# A nanobody interface with a bacterial HD domain-containing protein

The starting design was a 121-residue nanobody (VHH) set against a largely helical surface of a bacterial HD domain-containing protein. All structures and binding outcomes described here were predicted by computation, and none came from an assay.

Target sequence: MSQDIELKWLYDFLPYIEEIFQNKKEDVGFDHSVRTMNIARYIAALEHADKDMAALLGLLARFTPSEISNVLPLLDKGEDFKKQFGKNFENLIVNNDFSTVEVQIANDANCLEAMGAIGIIRHFYRGASEKLPLKLLIKNFADKVTKLHVSIGTQTGKNMAAERQNFISTFLNRLKGETVWENI

Starting nanobody: QVQLVESGGGSVQAGGSLRLSCAASGVTSNIFLMGWFRQAPGKQREFVAAIFLKSGRTYYADSVKGRFTITRDNAKNTMYLQMDSLKPEDTAVYYCNALSLDPNNRIEGYWGQGTQVTVSS

Predicted structure:
Amino acid sequence: MSQDIELKWLYDFLPYIEEIFQNKKEDVGFDHSVRTMNIARYIAALEHADKDMAALLGLLARFTPSEISNVLPLLDKGEDFKKQFGKNFENLIVNNDFSTVEVQIANDANCLEAMGAIGIIRHFYRGASEKLPLKLLIKNFADKVTKLHVSIGTQTGKNMAAERQNFISTFLNRLKGETVWENI
Amino acid sequence: QVQLVESGGGSVQAGGSLRLSCAASGVTSNIFLMGWFRQAPGKQREFVAAIFLKSGRTYYADSVKGRFTITRDNAKNTMYLQMDSLKPEDTAVYYCNALSLDPNNRIEGYWGQGTQVTVSS
Repeated sequence: MSQDIELKWLYDFLPYIEEIFQNKKEDVGFDHSVRTMNIARYIAALEHADKDMAALLGLLARFTPSEISNVLPLLDKGEDFKKQFGKNFENLIVNNDFSTVEVQIANDANCLEAMGAIGIIRHFYRGASEKLPLKLLIKNFADKVTKLHVSIGTQTGKNMAAERQNFISTFLNRLKGETVWENI
Repeated sequence: QVQLVESGGGSVQAGGSLRLSCAASGVTSNIFLMGWFRQAPGKQREFVAAIFLKSGRTYYADSVKGRFTITRDNAKNTMYLQMDSLKPEDTAVYYCNALSLDPNNRIEGYWGQGTQVTVSS
């Protein structure tokens, strides 16, 4: 009961955001945004940070600053929260300034979404729709994951990243073994 | 390049009704969402209602649910807000809002000039 009341603002907001993604032809993007939101909220809980702020930063991280000004008026949160969100969002998306813990958490959640099994699927799905060569996609994925690991800053984020990187290492090693049959 | 013109505002006694209209003109083909916001003196602008033009799905602020109804006329790119059982607390300037997609699939927002609604006790 009380937990449902604490999340009413979010449950009222999510269907609106989902339909916005549907109009933008970004349905796949909504699922990613929801996972990023939930990961950010989870990390914030363990890091004793503002769960609502981290969740919202994760949910909206794929919007531009100009787009945010159009969706925030529908958010059922106080003006102080919205003002702080705007500052945090600019630091996350424009300034790459992760000194605020909720901004670091949202960045960690974004990075985690590019890692692990879901990261593999998202990377190769995008590459296929862009008709990129498979060997290039494999190389770019390995390079990308290395760079993302460096930017993860919370201990919870690092623990989750390590688990996801172990899976990716296993995947890439197996793939390397299977592709030796291409050698002439 | 989207213009919004509100109409239908005015004064009414508590318990009465008003119907607001918002007509969109200009480059309207990419408008996907229209809505109403209101601002009372000394307060922040607040969401009232919205309608997605393709699906017809509607959303309402808790304070107006069951009393206000948002509808659209697809042929005219016109949105309506039927306001019933009006209360003095509904007194505000009502603004029409529209969201459209630009050629880069990014959201652009447009606002009308506002129309005054006054509800006397």

Residues are numbered sequentially along each chain, not by an antibody scheme. In CDR2, Phe52 lay against target Tyr16, Glu19 and Ile20, while Ser55 hydrogen-bonded to Glu19 and Arg57 formed a salt bridge with it. CDR3 spanned target Lys24, Glu67 and Asn70, and Phe32 of CDR1 met target Asn23. Framework residues Phe37 and Phe47 covered target Pro73 and Leu74. Each round mutated the best design so far, called the reference, and was compared with it.

## CDR3 beside target Asn70

In round 1, G109N loosened the predicted grip on the target greatly. The backbone of binder Gly109 had hydrogen-bonded to target Asn70, and the variant could not be placed reliably. The loop, in this sequence context, may have had trouble accommodating a side chain there.

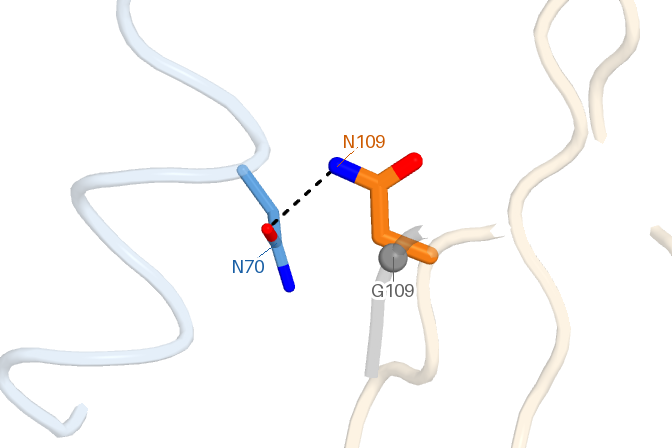
G109N beside target Asn70, with the old side chain gray, the new one orange and target residues blue. Dashes in these pictures mark polar contacts in a single prediction; a bond that most other predictions lack is treated as absent in the text.

## CDR1 and CDR2 along the Tyr16 helix

Round 2 combined Y59H and E108H, which weakened the predicted interaction. Binder Tyr59 had rested on target Pro15 and Tyr16, whereas histidine hydrogen-bonded to Tyr16 and left Pro15. Binder position 108 only grazed target Asn70 with either residue. Reduced nonpolar cover of the proline may have mattered, although contacts also shifted elsewhere and neither mutation was tested alone.

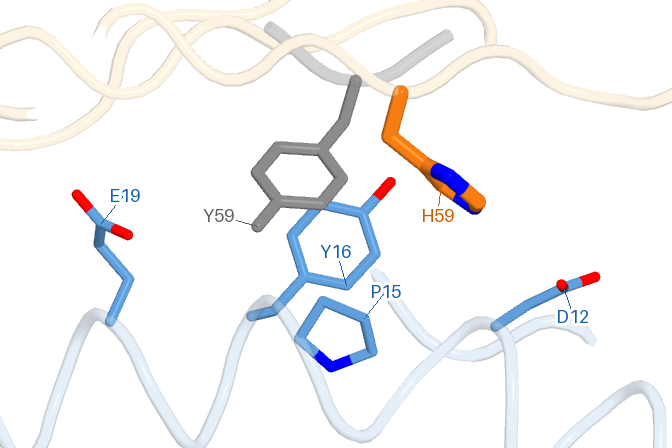
Y59H with target Asp12, Pro15, Tyr16 and Glu19.

The mutation in round 3 was F32I, and its modelled effect was a tighter hold. Isoleucine kept the contact with target Asn23, while binder Ile107 exchanged packing against target Asn70 for Ile20. The smaller side chain may have let the loops settle into a better hydrophobic fit. This variant became the reference.

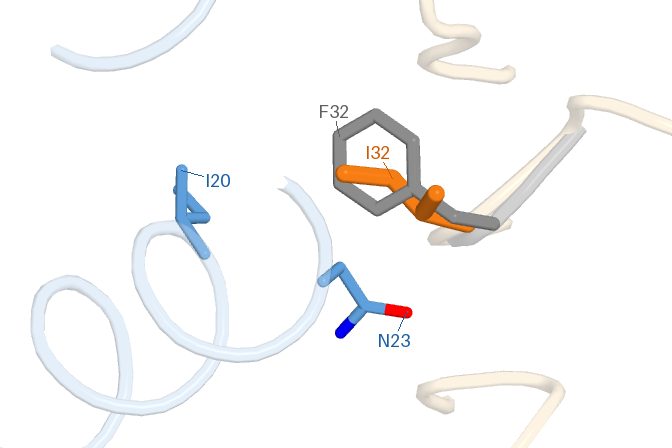
F32I with target Ile20 and Asn23.

The round 4 variant, F52Y with R106K, showed greatly reduced predicted binding. Binder Phe52 had contacted target Tyr16, Glu19 and Ile20, and binder Arg106 had lain against target Glu67. No dependable arrangement emerged afterwards. Burying a tyrosine hydroxyl can be costly, but that possibility could not be separated from the lysine's effect.

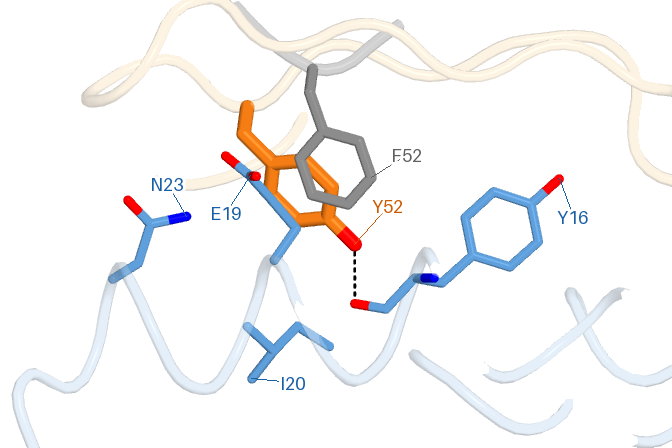
F52Y with target Tyr16, Glu19, Ile20 and Asn23.

With F52Y, R57I and R106N, the round 5 variant was expected to bind far more weakly than the reference. It altered the same packing positions and removed the charge that paired binder Arg57 with target Glu19. Its placement was uncertain. Tyr52 was common to rounds 4 and 5, but so was the loss of Arg106.

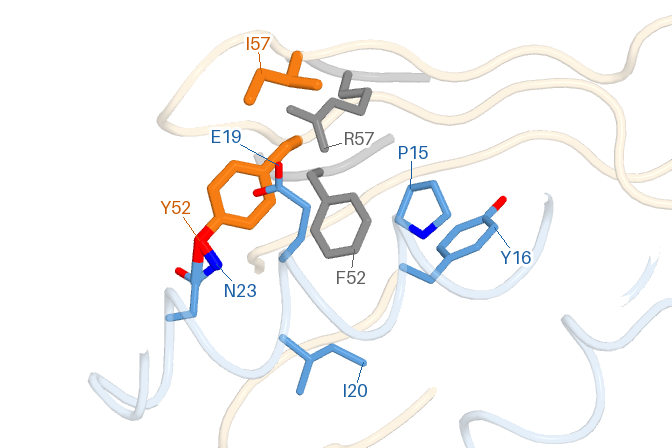
F52Y and R57I with target Pro15, Tyr16, Glu19, Ile20 and Asn23.

## The loops between target Glu19 and Asn70

For L33I, I107V and G109N in round 6, tighter binding was computed. Binder Leu33 had only brushed target Leu74, whereas Ile33 packed against target Tyr16 and Glu19. Binder Val107 kept target Ile20 and Glu67, lost Phe63 and added a backbone hydrogen bond to Asn70. Binder Asn109 lay against Asn70 and hydrogen-bonded to its backbone.

Elsewhere, the backbone of binder Lys54 gained a bond to target Glu19, and the framework lost packing against target Pro73 and Leu74, suggesting that the nanobody had shifted. That might explain why G109N was accommodated here, unlike in round 1, although no single mutation could be credited. All three were carried forward.

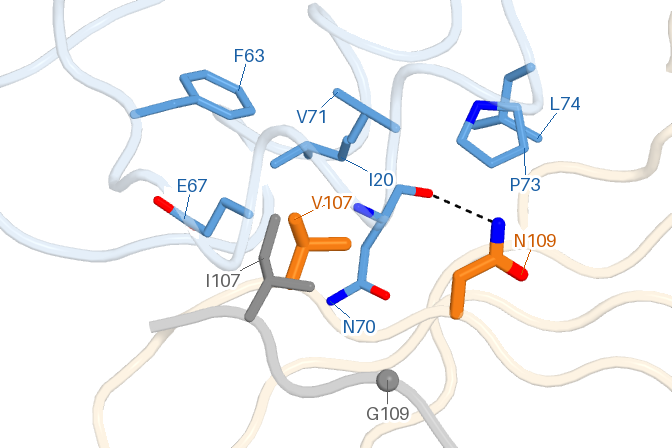
I107V and G109N with target Ile20, Phe63, Glu67, Asn70 and Leu74.

In round 7, R57K, N97T and N105V loosened the modelled grip sharply, leaving no reliable binding geometry. In the reference, binder Arg57 and Asn97 had only marginal contact with target Glu18 and Leu74, respectively, while binder Asn105 rested on target Lys24. A branched valine may have distorted CDR3, but the other mutations could also have contributed.

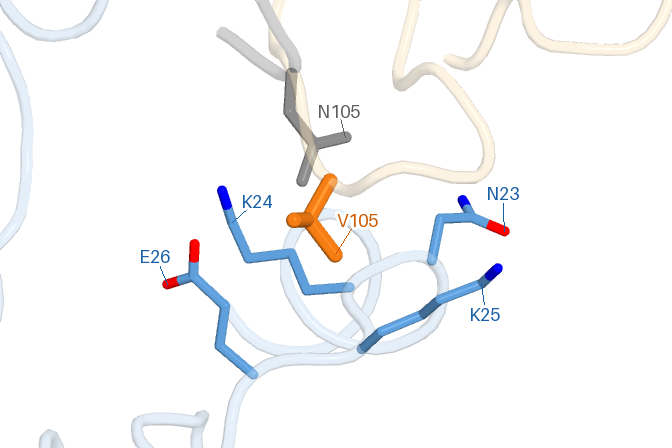
N105V with target Asn23, Lys24, Lys25 and Glu26.

Round 8 paired G56R with E108H, which strengthened the predicted interaction. Binder position 56 made no persistent contact before or after, and position 108 still only skimmed target Asn70. A backbone hydrogen bond to Asn70 passed from binder Val107 to Asn109. These contacts did not explain the gain, though a more positive binder might suit a site containing Glu19 and Glu67. Both mutations entered the reference.

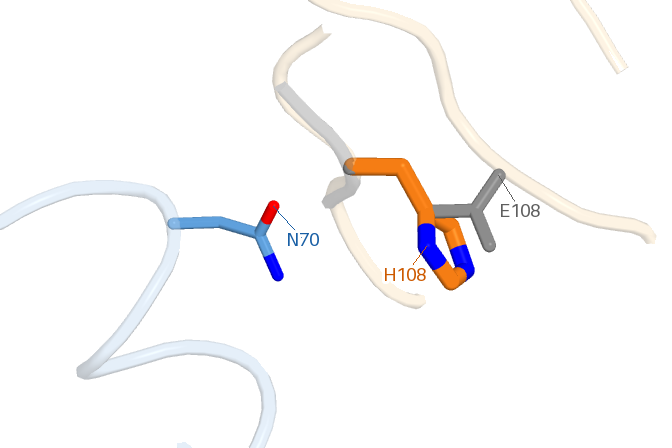
E108H beside target Asn70.

## CDR1 at target Ile20 and Asn23

The mutation in round 9 was the reversion I32F, and the predicted hold was about the same. Phenylalanine kept target Ile20 and Asn23 and also reached Glu19. However, binder Leu53 and Lys54 lost their backbone hydrogen bonds to Glu19, and Lys54 lost its bond to target Gln22. Added packing may have offset those losses. The advantage of isoleucine in round 3 thus appeared to depend on context, but Ile32 was retained.

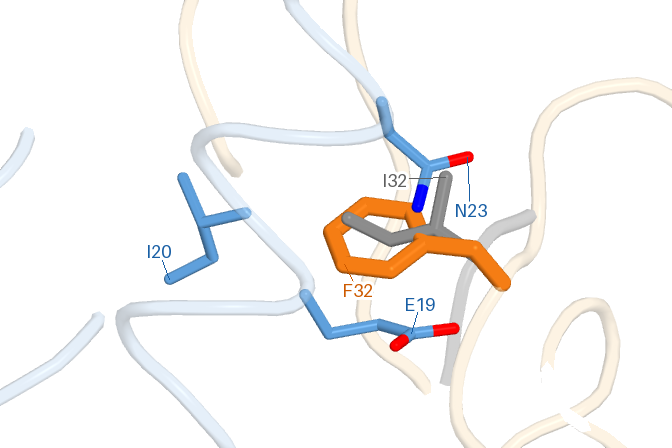
I32F with target Glu19, Ile20 and Asn23.

The round 10 variant, N30S with I32F, showed essentially unchanged computed binding. Neither residue at binder position 30 engaged the target steadily. Phe32 again reached target Glu19 as CDR2 backbone bonds to that residue disappeared, and the reference stood.

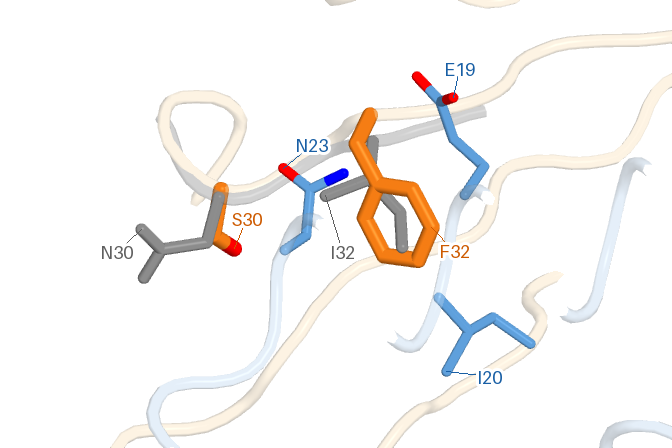
I32F and N30S with target Glu19, Ile20 and Asn23.

## CDR3 over target Ile20 and Leu74

With L99Y, the round 11 variant was expected to bind more weakly than the reference. Binder Leu99 had bridged target Ile20 and Leu74, but tyrosine reached only Leu74. Binder Asn109 lost its hydrogen bonds to target Asn70, although Val107 regained a backbone bond there and binder Ala50 met target Tyr16. The larger, more polar ring probably fitted this aliphatic patch less well.

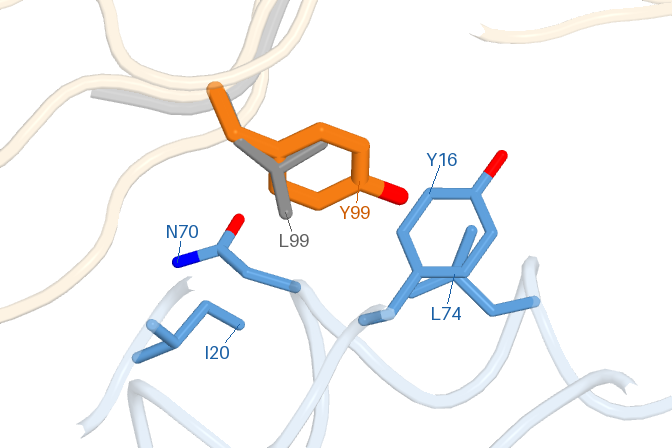
L99Y with target Tyr16, Ile20, Asn70 and Leu74.

## CDR1 and the interface periphery

For I32F, R57S and N104S in round 12, roughly unaltered binding was computed, and none was kept. Binder Phe32 again gained packing against target Glu19 while CDR2 lost hydrogen bonds. Binder positions 57 and 104 had no lasting contacts before or after. The original salt bridge of Arg57 was already absent, which probably made that residue dispensable.

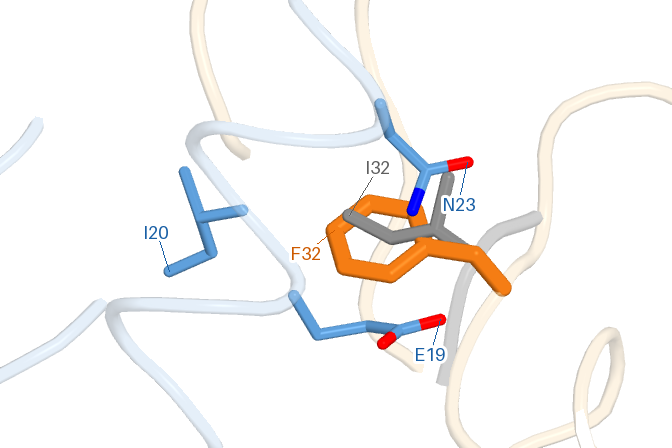
I32F beside target Glu19, Ile20 and Asn23.

In round 13, P103S neither tightened nor loosened the predicted grip appreciably. Neither proline nor serine at this CDR3 position held on to the target, and the rigidity of proline seemed unnecessary. The reference was kept.

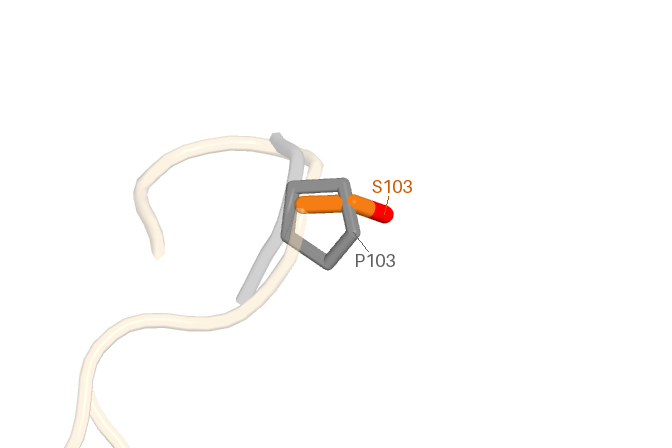
P103S, with no target residue near enough to be drawn.

Round 14 combined I32F and P103S, which left the modelled interaction about as strong as before. Binder Ser103 had no steady partner, and Phe32 repeated its trade of CDR2 backbone bonds for packing at target Glu19. The pair behaved as each had alone and was not adopted.

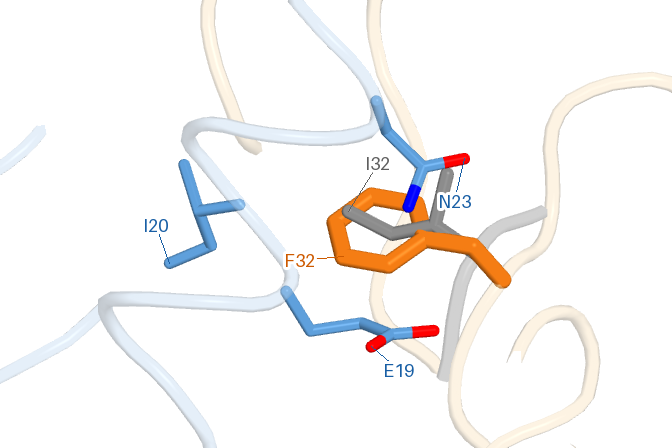
I32F near target Glu19, Ile20 and Asn23.

## The contacts around target Glu19

The mutations in round 15 were I33L, F52V and K54Y, and the predicted hold was far looser. Binder Ile33 and Phe52 had both covered target Tyr16 and Glu19, while binder Lys54 had bonded to target Glu19 and Gln22. The variant found no trustworthy position. Replacing the ring with valine may have left a gap, but the three effects were not separated.

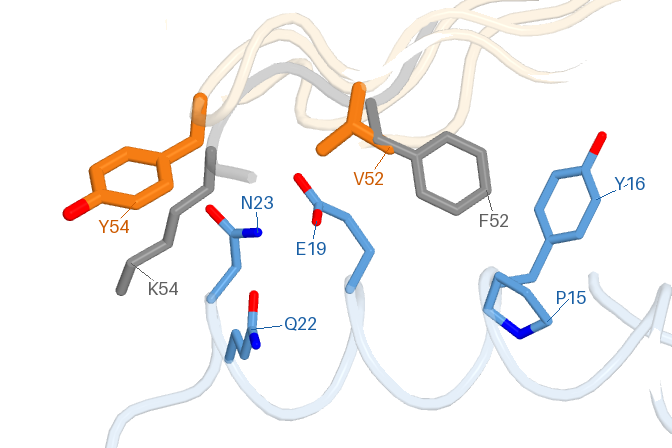
K54Y and F52V laid onto the earlier design's pose, with target Pro15, Tyr16, Glu19, Gln22 and Asn23.

## The whole interface

The best design was the round 8 variant, carrying F32I, L33I, G56R, I107V, E108H and G109N. It was predicted to bind far better than the starting nanobody, with a confidently modelled interface.

Final nanobody: QVQLVESGGGSVQAGGSLRLSCAASGVTSNIIIMGWFRQAPGKQREFVAAIFLKSRRTYYADSVKGRFTITRDNAKNTMYLQMDSLKPEDTAVYYCNALSLDPNNRVHNYWGQGTQVTVSS

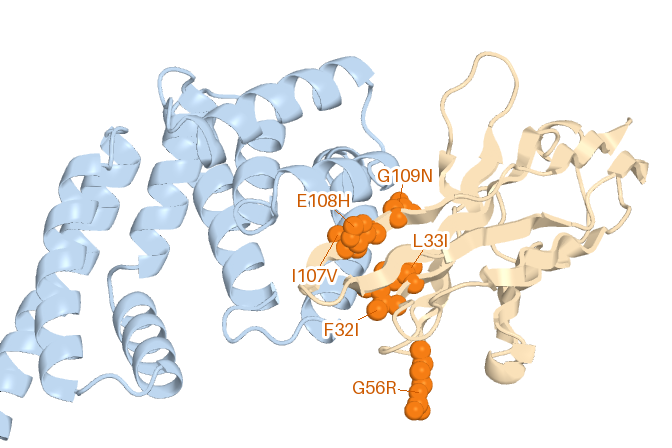
The final complex, with the target pale blue, the binder pale orange and side chains that differ from the start as orange spheres.

The predictions favored nonpolar packing along the target helix from Pro15 to Asn23, supplied by binder Ile33, Phe52, Tyr59 and either isoleucine or phenylalanine at position 32. Binder residues 53 to 55 added backbone hydrogen bonds to target Glu19. In CDR3, the favored arrangement had aliphatic Leu99 and Val107 on target Ile20, Asn105 on target Lys24 and Arg106 on target Glu67. Asn109 suited target Asn70 in a design that also carried Ile32, Ile33 and Val107, but not as a lone mutation.

Binder positions 30, 57, 103 and 104 tolerated serine in the improved background. The predictions argued against tyrosine at position 99 and against the combinations that replaced Phe52, Tyr59, Asn105 or Arg106, although the individual costs of those replacements remained unresolved.